Engineer: What is the starting design, and how does it sit on its target?

The target is a Gammaproteobacteria ribosomal protein S18 acetylase RimI-like enzyme, possibly one domain of it: MEYGLRQATEDDYEFCYDLTKQNMYDLFCRHWGGWVDSEFRKGFVIENIQILLVHGQRIGYFCCKVSEDSIYIDNLQIASRYQGRGIGGKILSDFLDRHRDTVIKLTTFVDNPAAKLYERLDFQVVEKNGPTIKMEKNLTRLCRAPTSNAGEH

The starting design is a 93-residue minibinder: GLTEKDRKELYEALEDSYKEYVEKQERLVRLKKLFVEKQEEFAKAKEEGADEEEIAKTEKEVKLTKGYIDNTKRNLVIIQRDIAETIEVLENN

Predicted complex (target, then binder):
């Protein structure tokens, strides 16, 4: 299934809000005592958000925060009618391929179904903190060859 | 233009949306019944003079169940919108 990405605008707020609340409300109630509108609004920074399109329809969004030495996947939300079709895995796989030289980090609830997807993409659990787990994919620290050895002539 | 494969995918998405709509309607019925039960438990705890912890617990359960109802109603609206958008793509391509 082919997908497109475009930069979010403020006109995408209601779409992102509705989709995130639809997908995450039960988890937030179970683990954090409920959904708080102002917390979602604080996290809606259009510069960090790409809108996922399939057949010209908005079907999801992908949010990441880039820092100096890592990228944090803040949110990936897909409409329920497109879940289970491999599109989340394809988006993440494409993203990981573009950023092979960077540590990729995320946090998820232990019982979020998406955790299985992250495990299949070789993210490792690095911390557990109550109902959440922090996961990382970091090939550069484990596989990086010393550059000083490349100069042996 | 939509290919035959694209049209099949959109019809499958429509079918999944209709199934989800029915599931959410059924959930809404169950949640409305549960809401009445939780309201009765809260009222009974107050009437019988339960301690503050039990009253707060039953009140929290009422509020939580109301939240699930409101969220399910919102999801039904979203599913209807998704269906309409998918139909529009099929009709315009």
């Amino acid at each position: 299934m082919e997908y497109g990405l475009r930069q979010a605008t403020e006109d995408d707020y209601e779409f992102c809000y509705d989709l995130t609340k639809q997908n995450m409300y039960d988890l937030f109630c179970r683990h954090w005592g409920g959904w708080v509108d102002s917390e979602f609004r604080k996290g809606f920074v259009i510069e960090n958000i790409q809108i996922l399109l399939v057949h010209g329809q908005r079907i999801g969004y992908f949010c990441c925060k880039v820092s100096e030495d890592s990228i944090y996947i803040d949110n990936l939300q897909i409409a329920s009618r497109y879940q289970g079709r491999g599109i989340g895995g394809k988006i993440l796989s494409d993203f990981l391929d573009r950023h092979r030289d960077t540590v990729i980090k995320l946090t998820t609830f232990v019982d979020n179904p998406a955790a299985k997807l992250y495990e299949r993409l070789d993210f490792q659990v690095v911390e557990k903190n109550g109902p959440t787990i922090k996961m990382e994919k970091n090939l550069t620290r484990l596989c990086r060859a010393p550059t000083s050895n490349a100069g042996e002539h | 233009g939509l290919t035959e494969k694209d049209r099949k995918e959109l019809y499958e998405a429509l079918e999944d949306s209709y199934k989800e709509y029915v599931e959410k309607q059924e959930r809404l019925v169950r949640l409305k019944k549960l809401f009445v039960e939780k309201q009765e438990e809260f009222a009974k705890a107050k009437e019988e003079g339960a301690d503050e912890e039990e009253i707060a617990k039953t009140e929290k359960e009422v509020k939580l169940t109301k939240g699930y109802i409101d969220n399910t109603k919102r999801n039904l609206v979203i599913i209807q919108r998704d269906i309409a958008e998918t139909i529009e793509v099929l009709e315009n391509n």

Analyst: However plausible, these structures and binding effects are all computed, not measured. Two binder helices meet the target. On helix 1, D6, E9 and L10 gather around the target's loop residue H55. A13 rests against target R81 and Y82, while E12 and D16 form salt bridges with target R85. On helix 2, L64, Y68 and N71 cover a helical patch made of target Y25, D26 and C29, and D82 pairs with target R81.

Engineer: What does N71Q do on helix 2?

Analyst: It scores below the starting design, which stays the running best. The asparagine lies against target Y25. Glutamine keeps the amide and adds a methylene, but the variant cannot be placed reliably on the target, so the cause is unclear.

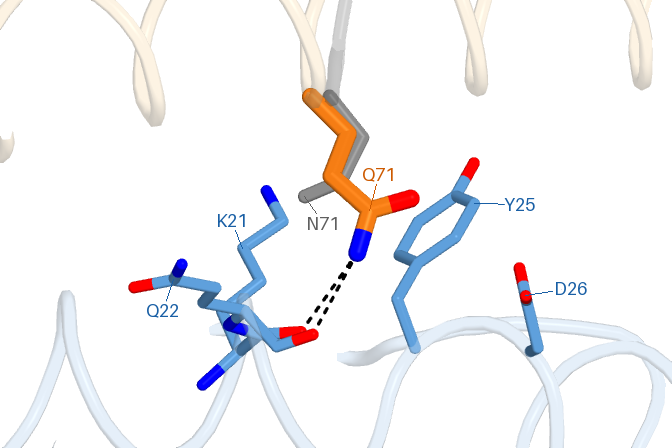
N71Q, with the old side chain gray, the new one orange, and target K21, Q22, Y25 and D26 blue. In every panel, a dashed line is a polar contact in that particular model; the text goes by what most predictions agree on, which may be fewer bonds.

Engineer: How about L2H, in the loop at the binder's N-terminus?

Analyst: This scores below the running best and is dropped. The leucine only grazes target H55, and the more polar histidine leaves the binder's position uncertain. So slight a contact does little to explain the loss.

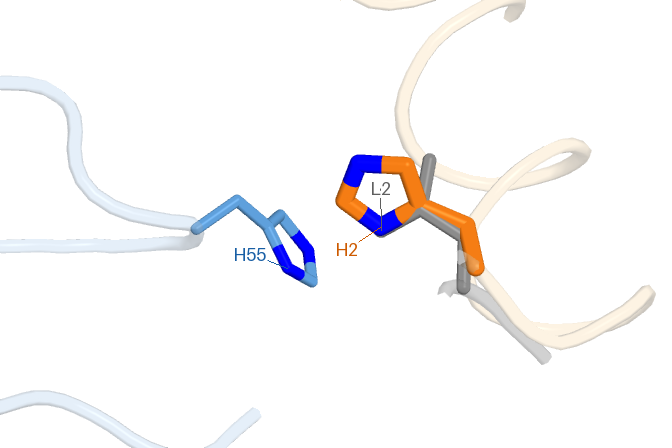
L2H near target H55, with the variant overlaid on the earlier pose.

Engineer: And L2V together with E12D, on helix 1?

Analyst: The pair scores below the running best, so neither stays. Both side chains get shorter, and aspartate may fail to reach target R85, the glutamate's salt-bridge partner. There is no dependable pose to check, however, and the valine could also be responsible.

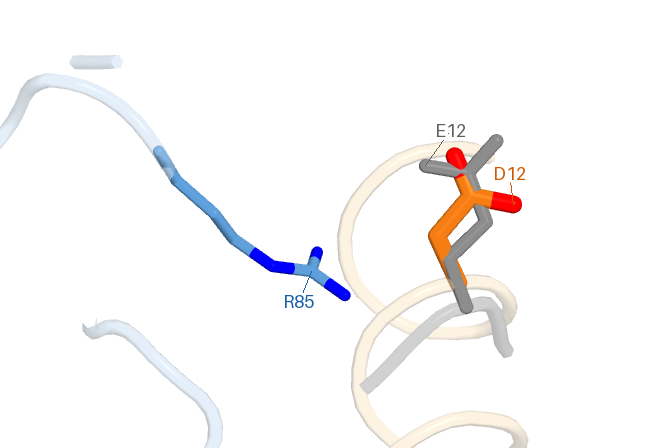
E12D beside target R85.

Engineer: What happens with S17D, further along helix 1?

Analyst: It scores above the starting design and becomes the running best. Serine hardly reaches target R81, whereas aspartate settles against it. A negative charge beside that arginine probably helps, although no salt bridge is modelled between them.

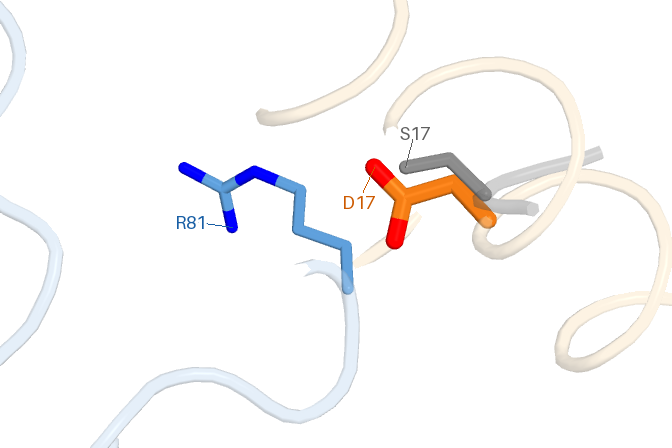
S17D beside target R81.

Engineer: What about combining N71Q and R74K on helix 2?

Analyst: That variant scores far below the running best and is discarded. Beforehand, N71 touches target Y25 and R74 forms a salt bridge with target D18. Afterwards, no clear binding arrangement emerges. Lysine keeps the charge but lacks arginine's reach and broad hydrogen-bonding group, which may matter, though its effect is not isolated.

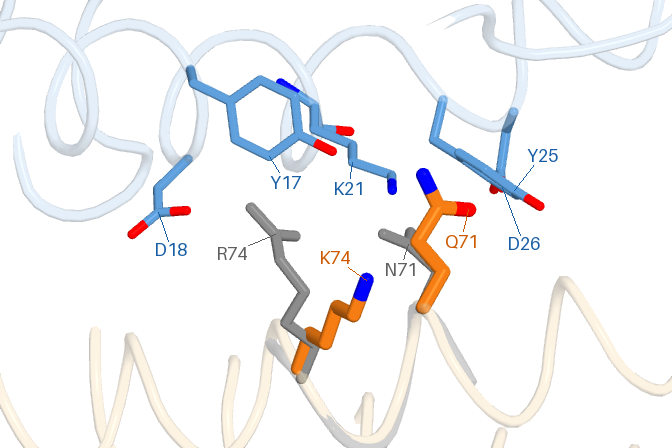
N71Q and R74K overlaid on the earlier pose, near target D18, K21 and Y25.

Engineer: How do E9Q and E85S fare, one on each helix?

Analyst: They score far below the running best, and both glutamates stay. E9 touches target M1 and hydrogen-bonds to target H55, while E85 by now only brushes target Q57. That makes losing the carboxylate at position 9 the likelier cause, but the mutations come together and the resulting pose is uncertain.

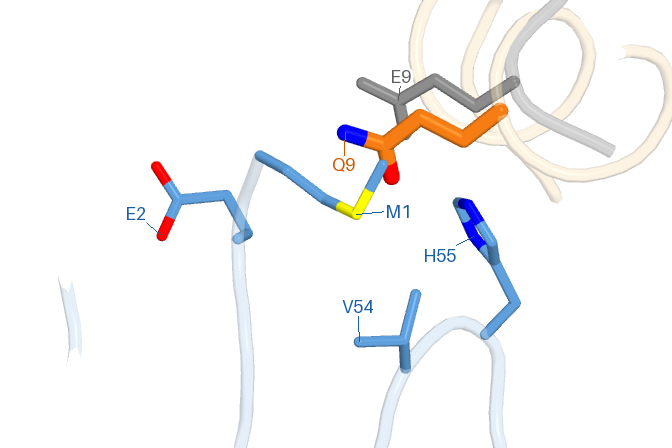
E9Q overlaid on the earlier pose, near target M1, E2, V54 and H55.

Engineer: And E9K with D82A?

Analyst: This also scores far below the running best and is set aside. Lysine reverses the charge beside target M1 and H55, and alanine removes the helix 2 carboxylate that pairs with target R81. Either could explain why the variant finds no convincing placement.

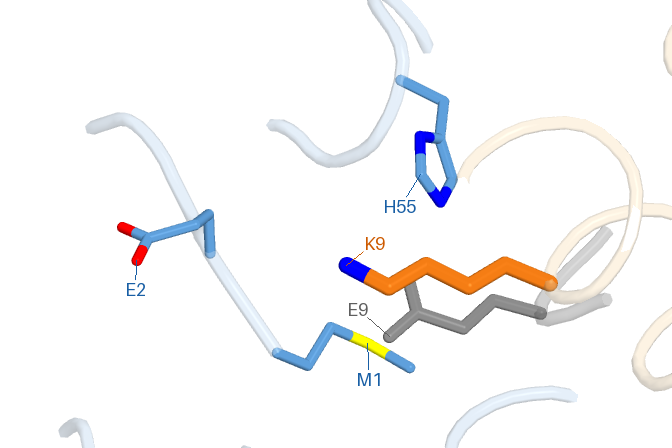
E9K overlaid on the earlier pose, near target M1, E2 and H55.

Engineer: What comes of Y68F and V89I, both on helix 2?

Analyst: Together they score above the running best, and both carry forward. Phenylalanine covers target Y25, D26 and C29 as tyrosine does, suggesting that the ring suffices without its hydroxyl. Isoleucine keeps valine's contact with target Q57 and offers a little more nonpolar surface. Meanwhile, binder G67 loses its backbone hydrogen bond to target Y25. These contacts do not explain the gain or show which mutation supplies it.

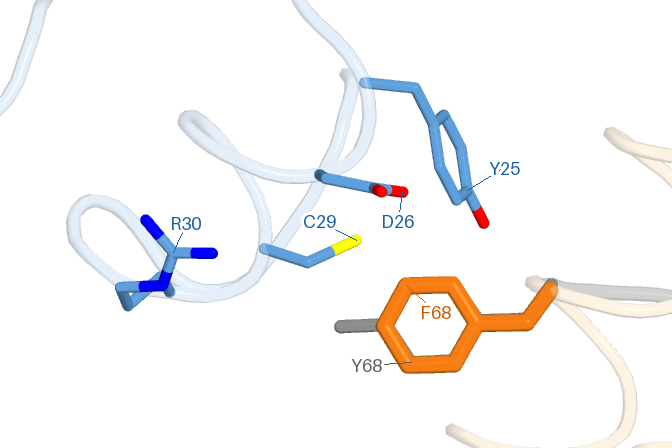
Y68F with target Y25, D26, C29 and R30.

Engineer: Back on helix 1, what does D16A do?

Analyst: The variant scores above the running best and replaces it. Alanine gives up the salt bridge to target R85 but still rests against target R81. It favors a helix much more than aspartate does, and may ease repulsion among the binder's E12, D17 and E20. Those benefits plausibly outweigh the lost bridge.

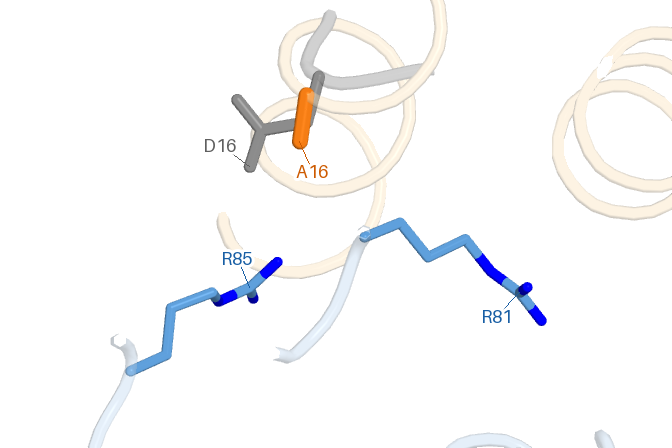
D16A with target R81 and R85.

Engineer: And D17K, next door?

Analyst: It scores far below the running best, so D17 stays. The aspartate lies against target R81, and with lysine the binder has no well-defined position. Repulsion between positive charges would fit the order at this site: aspartate ahead of neutral serine, and a large drop with lysine.

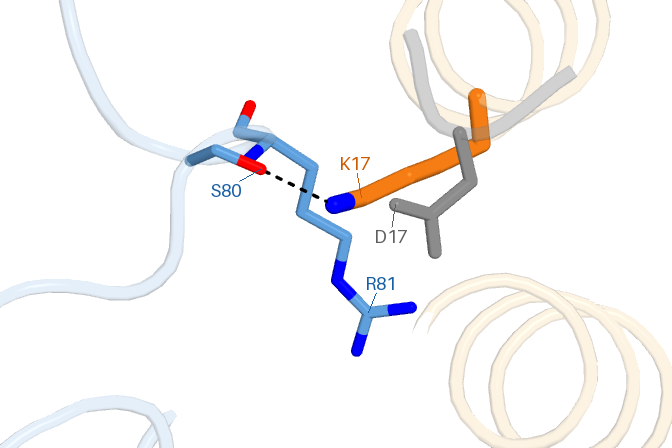
D17K with target S80 and R81.

Engineer: What about N71Q with N75D, a turn apart on helix 2?

Analyst: This pair scores above the running best, and both are adopted. Q71 keeps the contact with target Y25 and also reaches target K21. D75 only skims target Q22, which the asparagine sits against, though its negative charge may suit the nearby target K21. Since N71Q loses alone and with R74K, glutamine's value seems to depend on its surroundings. N75D or the intervening mutations could make the difference, and no variant separates them.

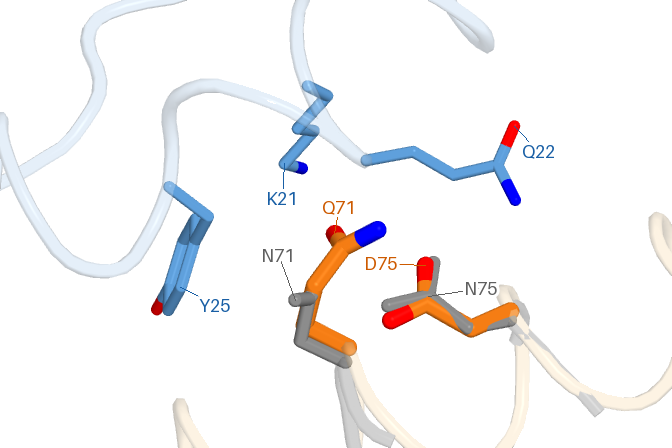
N71Q and N75D with target K21, Q22 and Y25.

Engineer: How do E9D and L10R do on helix 1?

Analyst: They score far below the running best and are not kept. E9 and L10 both lean on target H55. E9 also hydrogen-bonds to it, touches target M1 and has a backbone hydrogen bond with target R85. A shorter acid may not span these partners, and arginine puts a long, charged chain in place of leucine's nonpolar one. With no trustworthy pose, either remains suspect.

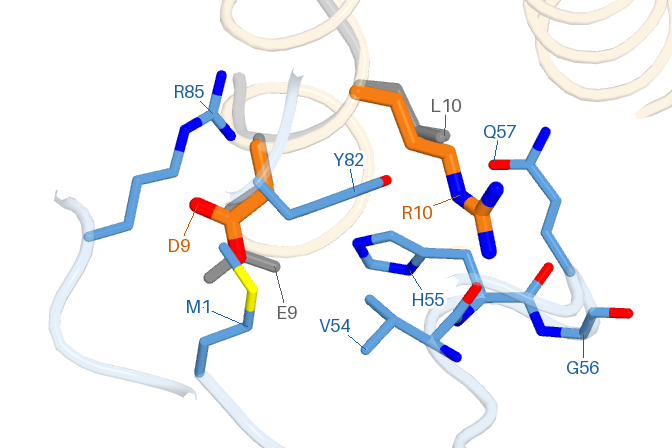
E9D and L10R overlaid on the earlier pose, near target M1, H55, Y82 and R85.

Engineer: What does D6N do, early in that helix?

Analyst: It scores far below the running best, so D6 remains. The aspartate sits against target H55, and the asparagine variant cannot be placed with confidence. As the two side chains are nearly the same size, the charge probably matters, either beside the histidine or for stabilizing the start of the helix.

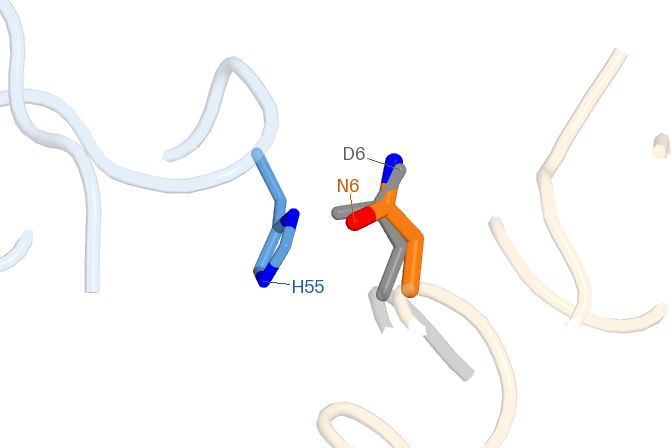
D6N overlaid on the earlier pose, beside target H55.

Engineer: And R81K, at the binder's own R81 on helix 2?

Analyst: That scores about level with the running best, which stands. Although this arginine pairs with target D18 in the starting design, it now has no consistent target partner, and neither does lysine. That would explain the tolerance.

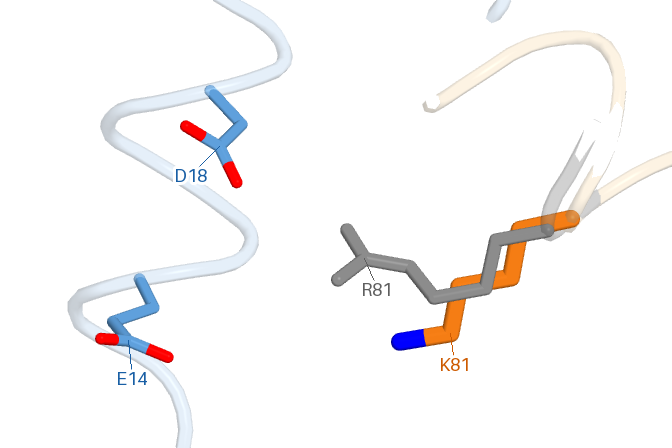
Binder mutation R81K with target E14 and D18.

Engineer: What about R74Y on the same helix?

Analyst: It scores roughly even with the running best, and R74 is retained. Arginine forms salt bridges with target E14 and D18, while tyrosine lies against D18 and hydrogen-bonds to it. The new contacts seem to make up for the lost charge pairing.

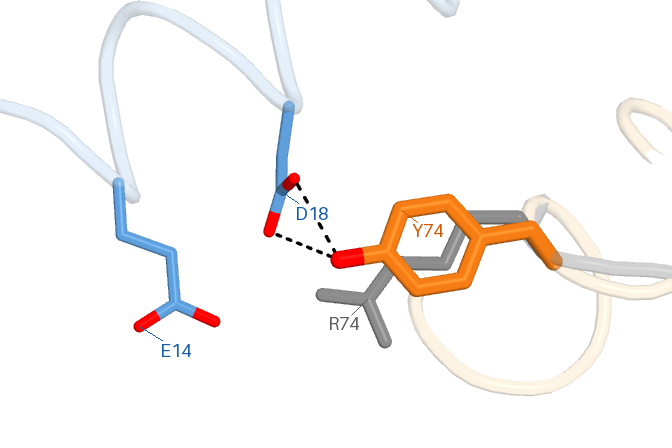
R74Y with target E14 and D18.

Engineer: Which design is best overall?

Analyst: The one carrying D16A, S17D, Y68F, N71Q, N75D and V89I. It scores far above the start and has a confidently predicted interface, in which binder G67 again makes its backbone hydrogen bond to target Y25.

Its sequence is: GLTEKDRKELYEALEADYKEYVEKQERLVRLKKLFVEKQEEFAKAKEEGADEEEIAKTEKEVKLTKGFIDQTKRDLVIIQRDIAETIEILENN

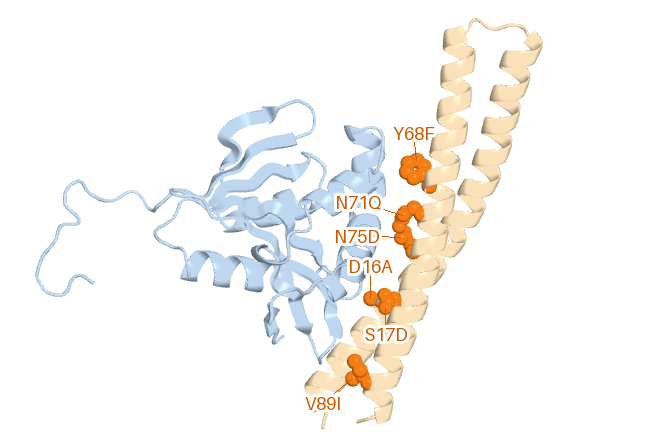
The whole final complex, with the target pale blue, the binder pale orange and side chains that differ from the start as orange spheres.

Engineer: So what does this target want from a binder?

Analyst: Around target H55, the predictions favor acids at binder positions 6 and 9, with leucine at 10. Around target R81, they favor aspartates at 17 and 82 and small alanines at 13 and 16. Single mutations support the choices at 6, 16 and 17, while the others rest on paired mutations or contacts alone.

On the target's Y25 patch, they favor an aromatic ring at binder position 68, with phenylalanine gaining alongside isoleucine at 89. Glutamine at 71 is favored only in the later design that also has aspartate at 75. Position 74 suits a long side chain that can hydrogen-bond to target D18, whether arginine or tyrosine.

The predictions argue against a positive charge at 17, neutralizing 6, and the paired mutations that disturb 9, 10 or 82. They do not favor keeping every salt bridge, since position 16 does better without one.